Designing a small binder for a Sel1 repeat protein

A phenylalanine stands out on the target, a Sel1 repeat protein from Pasteurellaceae. Its ring lies beside an isoleucine and several leucines, forming a greasy patch rimmed with charged residues. The binder is a helical miniprotein of 83 residues. Every structure and every judgement of binding here is computed, not measured.

Target sequence: MNWGIVYPQDYKKAKYYYELSANQGDSDAQLNLGTLYYNGKGVHQDSQKAKYYYELSANQGDSNALLYLADLYIFGKGVTRNQEKAEYYLRLSANQGNTKAIELLDILNKYPNK

Starting binder: DEEELDEEDRDEIYNIAKKDPRLKDLYIIVNLRVSEEKADEIMREIAKYIKASENDDSEEAIEEVLEKVFKLLKEEKEKLKKQ

Predicted structure:
């Protein structure tokens, strides 16, 4: 598998193009822009901006964005930790067919909180 | 001892979880099945164990952690059956 090495200037170019597409409502661009903010690639890391873009993408039915929102609430990145919201987003992600979310819920169902 | 939990500790736990998808899955499961205080306690012990196992085979350390934590979750489930 050839990942290609992404240099810092490439992240800034990616951010520029993701912003253009995200402003036109492209949910994949919104997801990717959120991930750039989440990881601090080409921008200063900013979990609140990551949340904002993940929410835009999730509102368009992106199951990965829903999974990433669950992660934010589990780890308290840009939000106050909230188990109920995290599980809610995880279940929505699974309902949209996200394979990872389905796998996690299958495991979680073996250890219910009653 | 909620004052012992801070954002730097949660960032370190998160950074360790990014190293292996199985650890990330474990953190999610633990955080959704025990209290936040207990989850942080468990995650700090996992982080210390993984960090202390800086030898040439961190995969074995990860597998040991997975087994220990799933055993703990099973024991916690059995306690909850009485409720």
């Amino acid at each position: 598998m050839n990942w290609g090495i992404v240099y810092p200037q490439d992240y800034k170019k990616a951010k520029y193009y993701y912003e253009l597409s995200a402003n036109q409502g492209d949910s994949d661009a919104q997801l990717n822009l959120g991930t750039l903010y989440y990881n601090g690639k080409g921008v200063h890391q900013d979990s609140q901006k990551a949340k904002y873009y993940y929410e835009l993408s999730a509102n368009q039915g992106d199951s990965n964005a829903l999974l990433y929102l669950a992660d934010l609430y589990i780890f308290g990145k840009g939000v106050t930790r909230n188990q109920e919201k995290a599980e809610y987003y995880l279940r929505l992600s699974a309902n949209q067919g996200n394979t990872k979310a389905i796998e996690l819920l299958d495991i979680l169902n073996k250890y219910p909180n009653k | 001892d909620e004052e012992e939990l801070d954002e730097e500790d949660r960032d370190e736990i998160y950074n360790i979880a990014k190293k292996d998808p199985r650890l990330k899955d474990l953190y999610i499961i633990v955080n959704l099945r025990v209290s936040e205080e207990k989850a942080d306690e468990i995650m700090r012990e996992i982080a210390k164990y993984i960090k202390a196992s800086e030898n040439d085979d961190s995969e074995e350390a990860i597998e040991e952690v997975l087994e220990k934590v799933f055993k703990l979750l099973k024991e916690e489930k059995e306690k909850l059956k009485k409720q």

Each mutant is built on the running best and compared with it. Replacements are always in the binder, and they come in groups, so an outcome belongs to the whole group.

Q: Is complex formation favoured or disfavoured by Arg33→His + Asp40→Glu + Phe70→Tyr?

A: Strongly disfavoured, the prediction says. Binder Arg33 forms a salt bridge with target Glu87 and hydrogen bonds to the backbone of target Leu108 and Tyr111. Binder Asp40 pairs with target Arg81, and binder Phe70 rests on target Tyr111. The mutant cannot be placed reliably, but a short, mostly neutral histidine seems a poor substitute for arginine.

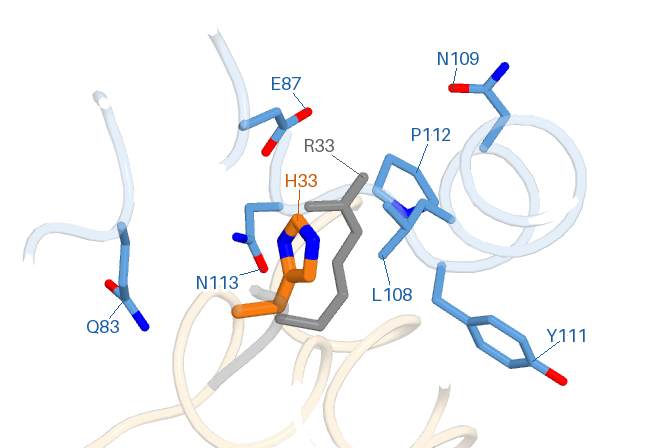
Arg33→His laid onto the earlier pose near target Glu87, Leu108 and Tyr111, with the old side chain gray, the new one orange and target residues blue. Here and below, any dashes link polar atoms that lie close in one sampled model; some don't hold up in repeat predictions, and the text doesn't count them.

Q: Is Arg10→Lys + Lys18→Gln + Asn31→Leu a gain, a loss or neutral?

A: A large predicted gain, and it becomes the running best. Binder Arg10 sat near the like charge of target Arg81, whereas lysine hydrogen bonds to the backbone of target Gly76. Leu31 trades asparagine's hydrogen bond to target Arg81 for packing, keeps touching target Ile74 and adds Phe75. Less repulsion and better cover of the greasy patch may both help. Binder Gln18 makes no lasting contact.

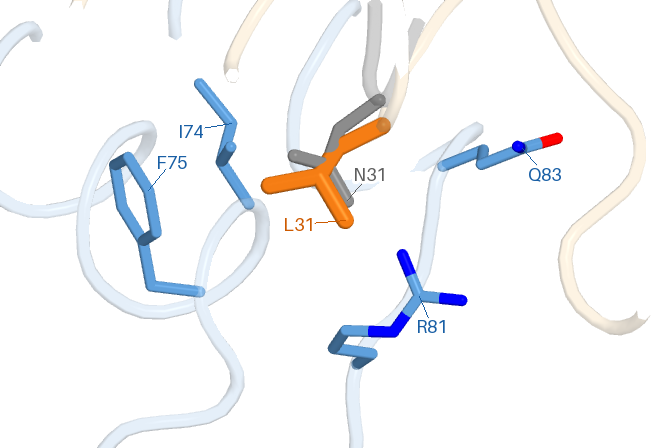
Asn31→Leu among target Ile74, Phe75, Arg81 and Gln83.

Q: Would Ile29→Glu + Ser35→Phe + Glu36→Asp outcompete the running best?

A: No, it is expected to lose badly, and no dependable complex emerges. Binder Ile29 lies against target Ile107, Leu108 and Tyr111, where a charge is probably costly. Binder Ser35 only grazes target Gln83, while binder Glu36 contacts both that residue and target Arg81.

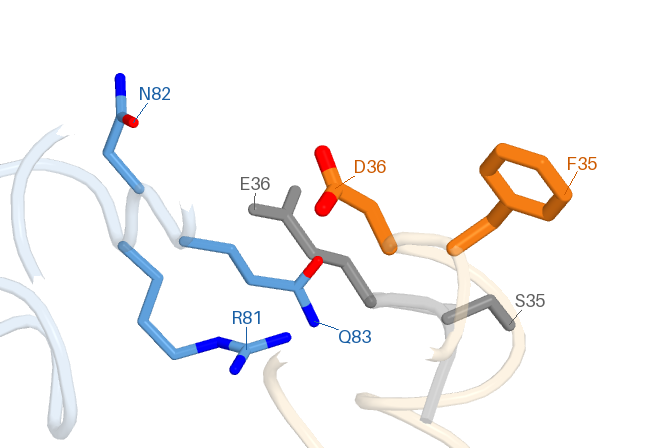
Glu36→Asp + Ser35→Phe laid onto the earlier pose beside target Arg81, Asn82 and Gln83.

Q: Would you keep or drop Tyr14→Leu + Leu31→Val + Gln83→Thr?

A: Drop it; modelled binding suffers greatly, and the pose is uncertain. Binder Tyr14 touched target Tyr38 and Phe75, while the binder's own Gln83 had no stable contact. Valine at 31 may be too short to span target Ile74 and Phe75, and it suits a helix less well than leucine.

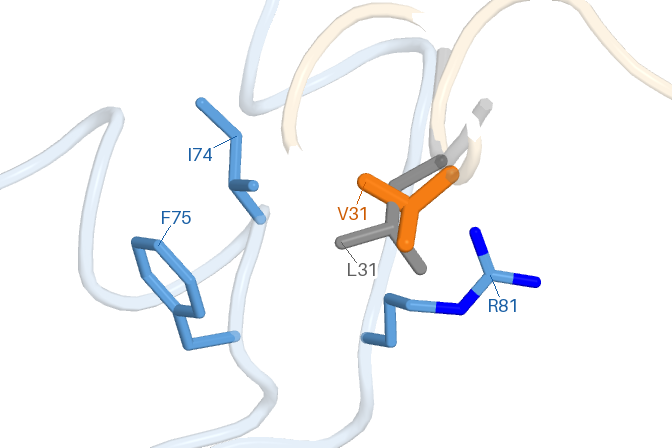
Leu31→Val near target Ile74, Phe75 and Arg81.

Q: What verdict would you give Lys24→Tyr + Lys81→Leu?

A: Favourable; predicted binding goes up, and both are carried forward. On the binder's second helix, Tyr24 exchanges lysine's salt bridge with target Asp71 for a hydrogen bond and leans on target Lys100 and Leu104. On the fourth, Leu81 reaches target Tyr111, where lysine made no steady contact. Both plausibly bury more nonpolar surface.

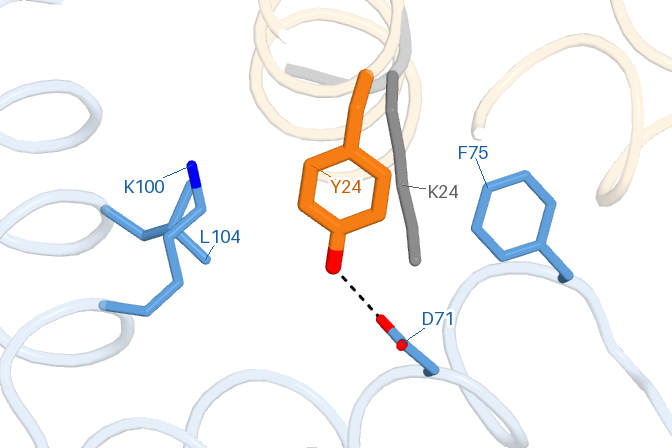
Lys24→Tyr with target Asp71, Phe75, Lys100 and Leu104.

Q: May I ask whether Tyr14→Ala + Met43→Asp + Glu45→Ala is bad news for binding?

A: No, the prediction is good news, and this is the new running best. Binder Ala14 retains only target Phe75 of tyrosine's partners, but binder Gln18 now hydrogen bonds to target Tyr38 and Asp71, perhaps using the vacated space. Asp43 gives up methionine's contact with target Phe75 for a salt bridge with target Arg81. Binder position 45 stays out of contact.

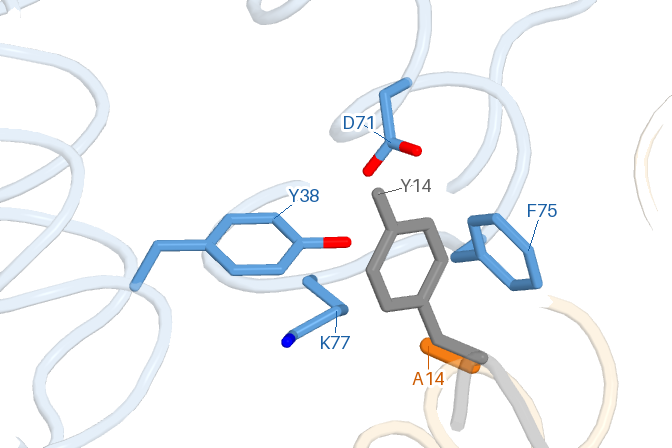
Tyr14→Ala facing target Tyr38, Asp71, Phe75 and Lys77.

Q: Does Tyr24→Lys + Asp43→Glu + Asp57→Glu favour or disfavour the complex?

A: It heavily disfavours the computed complex. Binder Lys24 pairs with target Asp71 but lacks the ring's packing on target Phe75 and Lys100, a possible cause. Binder Glu43 keeps the bridge to target Arg81, and binder position 57 remains off the interface.

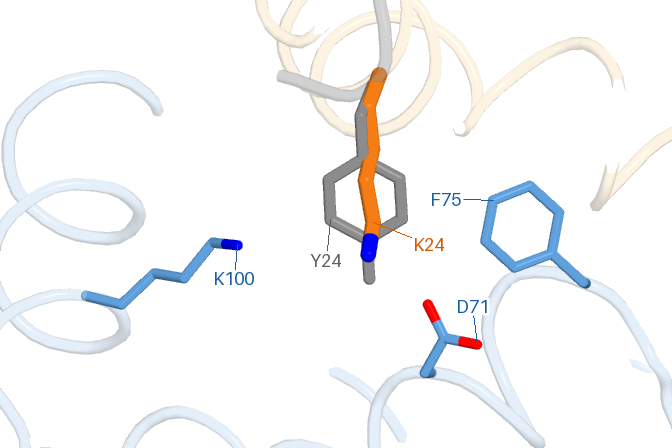
Tyr24→Lys beside target Asp71, Phe75 and Lys100.

Q: How would you label Lys10→Phe + Asp43→Val: gain, loss or neutral?

A: A large predicted loss. Binder Phe10 still touches target Gly76 but cannot donate a hydrogen bond to its backbone, and binder Val43 merely brushes target Arg81. Two polar links vanish, apparently without enough packing in return.

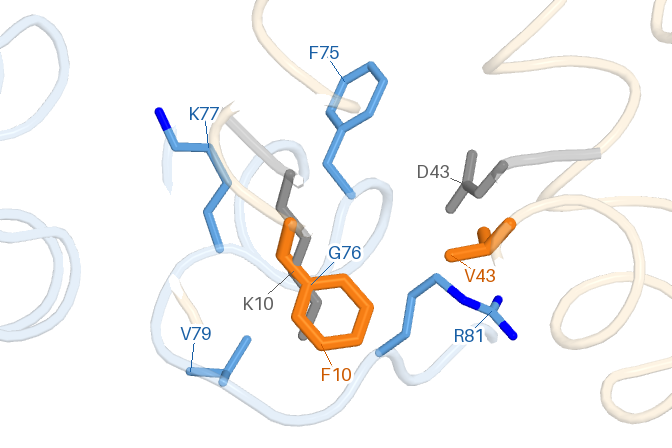
Lys10→Phe + Asp43→Val around target Phe75, Gly76 and Arg81.

Q: Could Glu7→Met + Ala14→Arg beat the running best to the target?

A: No, it is predicted to fall far behind. Binder Met7 rests on target Lys77, losing glutamate's hydrogen bond to the backbone of target Gly78. Binder Arg14 gains bonds to target Tyr38 and Asp71, yet binder Ile13 and Ala17 leave target Phe75. The bulky arginine may shift the first helix.

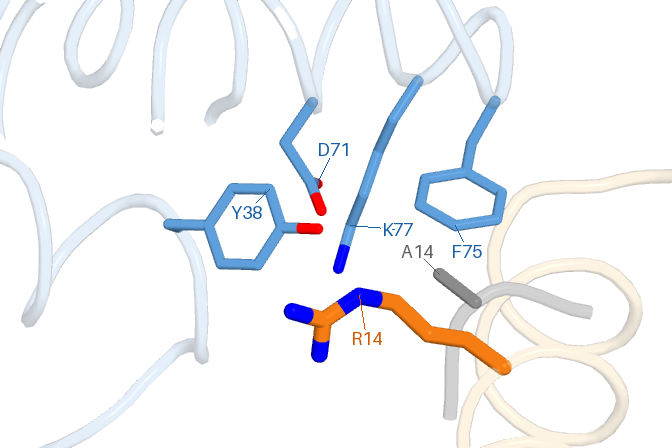
Ala14→Arg with target Tyr38, Asp71, Phe75 and Lys77.

Q: Keep or drop Gln18→Arg + Ile29→Val + Ala39→Lys?

A: Drop it; expected binding falls sharply. Binder Arg18 still engages target Tyr38 and Asp71, and binder Val29 keeps isoleucine's partners. Binder Lys39 gains a hydrogen bond to target Gln83 but brings positive charge against target Arg81, while backbone bonds to target Gln83 rearrange. These contacts do not clearly explain so large a fall.

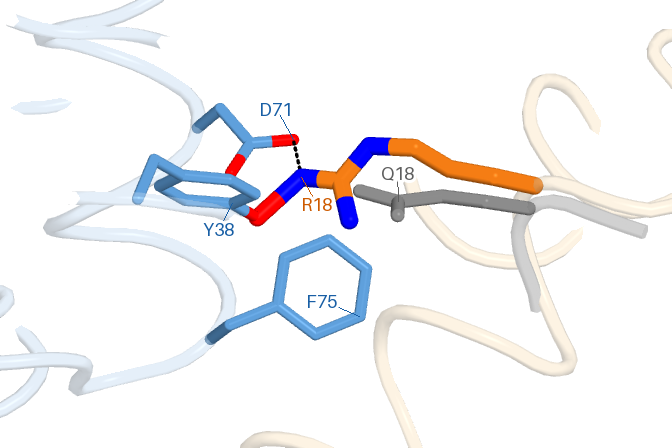
Gln18→Arg near target Tyr38, Asp71 and Phe75.

Q: What is the verdict on Asp11→Asn + Asp40→Glu + Asp43→Glu?

A: Unfavourable; modelled binding goes down. Binder Asn11 replaces a salt bridge to target Lys77 with hydrogen bonds to it and to target Gln45. Binder Glu43 holds target Arg81, but binder Glu40 slips from it, suggesting that length matters as well as charge.

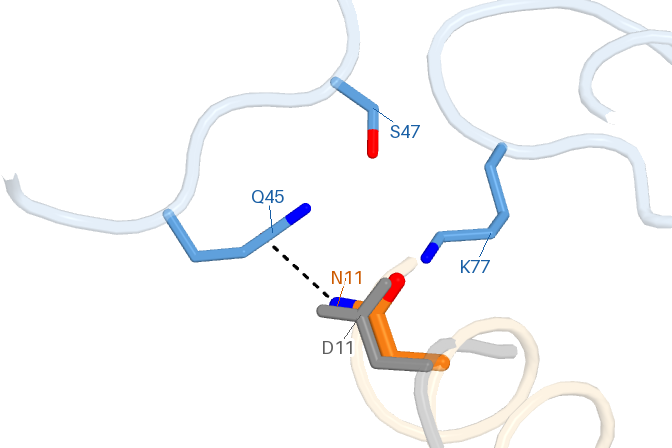
Asp11→Asn beside target Gln45, Ser47 and Lys77.

Q: Is Asp11→Phe + Glu36→Tyr + Ala39→Gln bad news for the binder?

A: Yes, very bad news in the prediction. Binder Phe11 loses the salt bridge to target Lys77 and finds little to touch. Binder Tyr36 and Gln39 both contact target Arg81, but the salt bridge from position 36 is gone. Neutral contacts seem not to make up for the charge pairs.

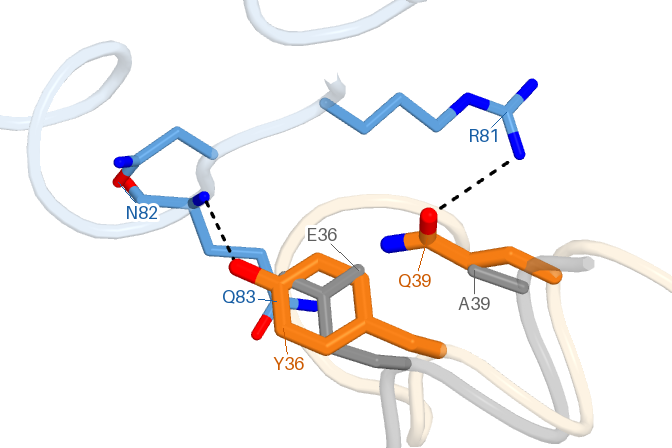
Glu36→Tyr + Ala39→Gln by target Arg81, Asn82 and Gln83.

Q: Is binding favoured or disfavoured by Gln18→His + Arg33→Tyr + Ala39→Phe?

A: Greatly disfavoured by the computation, which finds no trustworthy pose. Tyrosine cannot reproduce binder Arg33's bridge to target Glu87. Histidine may also disturb binder Gln18's bonds to target Tyr38 and Asp71, and phenylalanine at 39 could crowd target Arg81.

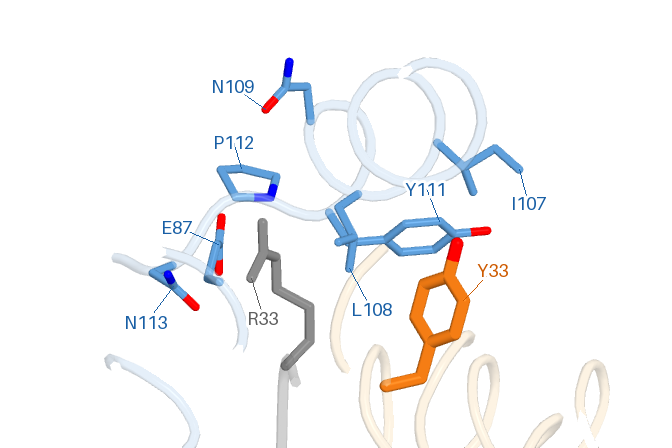
Arg33→Tyr laid onto the earlier pose near target Glu87, Leu108 and Tyr111.

Q: Gain, loss or neutral for Glu7→Asp + Ala14→Gln + Ile29→Thr?

A: A steep predicted loss. Binder Asp7 bonds to target Ser47 instead of Gly78, and the smaller, more polar Thr29 loses target Ile107. Binder Gln14 touches target Phe75, but binder Ile13 and Ala17 again withdraw from that ring, as if the helix had moved.

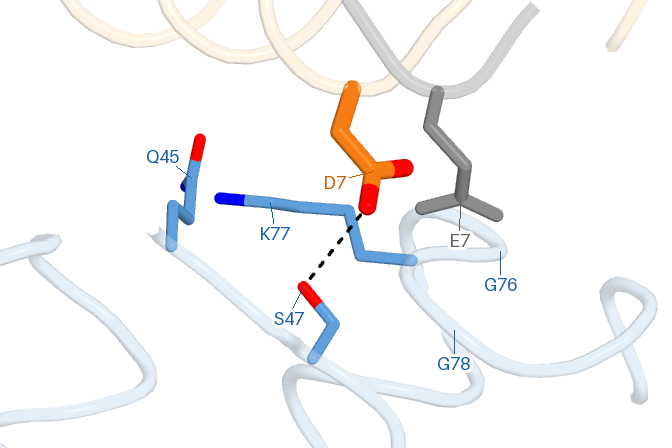
Glu7→Asp near target Ser47, Lys77 and Gly78.

Q: Would Tyr24→Asn + Leu81→Phe win against the running best?

A: No, the model expects it to lose. Binder Phe81 preserves the contact with target Tyr111, but binder Asn24 holds none of tyrosine's partners, target Asp71, Phe75 and Lys100. It is probably too short.

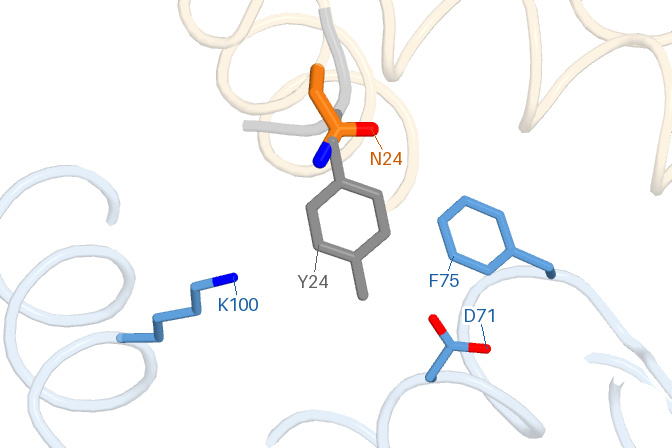
Tyr24→Asn opposite target Asp71, Phe75 and Lys100.

Q: Should Asp25→Thr + Tyr27→Phe + Ala39→Lys be kept or dropped?

A: Dropped; predicted binding suffers severely, with no reliable pose. Threonine cannot form binder Asp25's salt bridge with target Lys100, and lysine at 39 may repel target Arg81. Binder Tyr27 lies on target Ile74 and Phe75, and the effect of removing its hydroxyl is unclear.

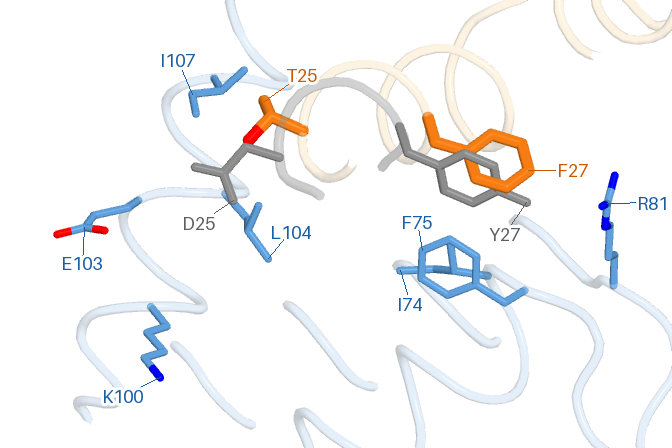
Asp25→Thr + Tyr27→Phe with target Ile74, Phe75, Lys100 and Leu104.

Q: How would you judge Lys10→Tyr + Glu36→Asn + Lys77→Val?

A: Very unfavourable; computed binding drops. Binder Tyr10 loses the hydrogen bond to target Gly76, and binder Asn36 the salt bridge to target Arg81. These look the likelier causes, since binder Val77 touches target Tyr111 as lysine did.

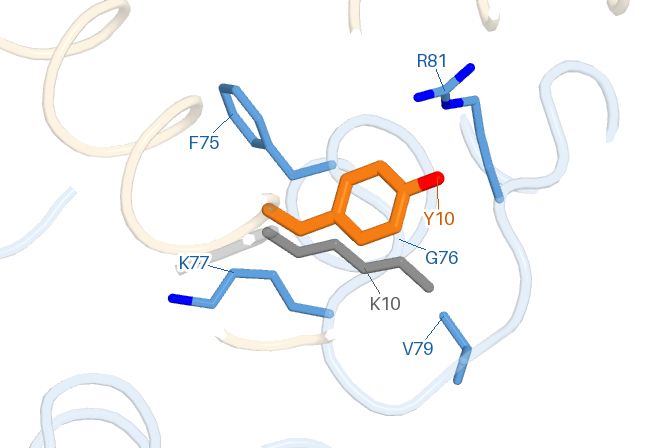
Lys10→Tyr near target Phe75, Gly76 and Arg81.

Q: Might Ala17→Ser + Glu36→Ser + Asp43→Glu be bad news for binding?

A: Yes, the predicted setback is large. Binder Ser36 has only a backbone hydrogen bond to target Arg81 in place of a salt bridge, though binder Glu43 keeps its own bridge. Binder Ser17 sets a polar group against target Phe75, which may also cost something.

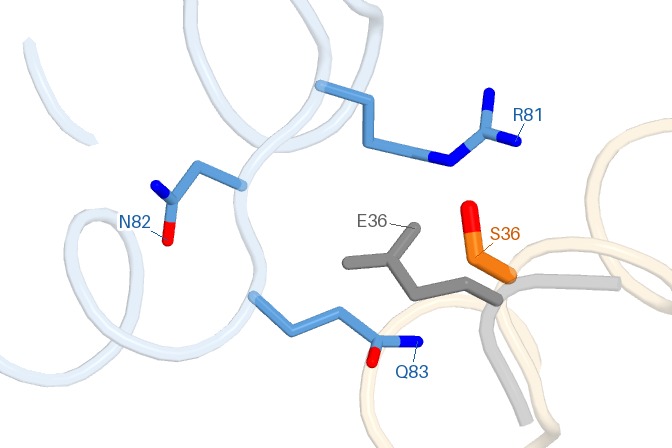
Glu36→Ser beside target Arg81, Asn82 and Gln83.

The best design overall, predicted to bind far better than the start and with a confidently modelled interface, carries Arg10→Lys + Tyr14→Ala + Lys18→Gln + Lys24→Tyr + Asn31→Leu + Met43→Asp + Glu45→Ala + Lys81→Leu.

Final binder: DEEELDEEDKDEIANIAQKDPRLYDLYIIVLLRVSEEKADEIDRAIAKYIKASENDDSEEAIEEVLEKVFKLLKEEKEKLLKQ

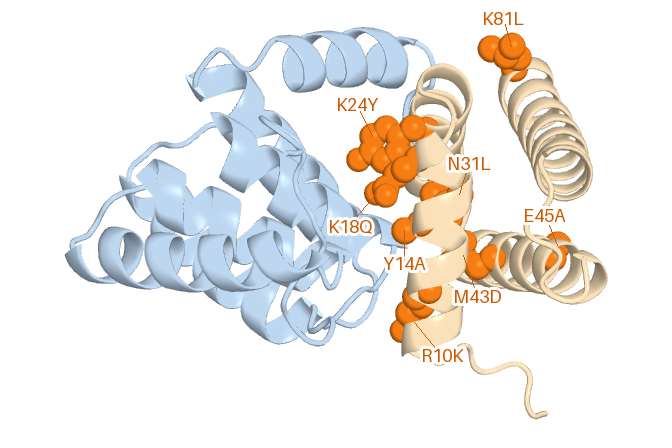
The final complex, with the target pale blue, the binder pale orange and side chains that differ from the start as orange spheres.

The predictions favour a nonpolar centre. Binder Ile13, Ala14, Ala17, Tyr24 and Tyr27 surround target Phe75, while binder Ile28, Ile29 and Leu32 cover target Ile74, Leu104, Ile107 and Leu108. Leucine appears to suit binder positions 31 and 81, the latter against target Tyr111.

Around the rim, they favour matched polar partners: binder Arg33 for target Glu87, acids at binder 36, 40 and 43 for target Arg81, and aspartates at binder 11 and 25 for target Lys77 and Lys100. Binder Glu7 and Lys10 bond to the target's glycine-containing loop, and binder Gln18 to target Tyr38 and Asp71.

Although no replacement is tested alone, the predictions argue against bulk at binder 14 and 39, rings at 10 and 33, smaller or polar side chains at 29, and giving up the tyrosine at 24 or the acids facing target Arg81.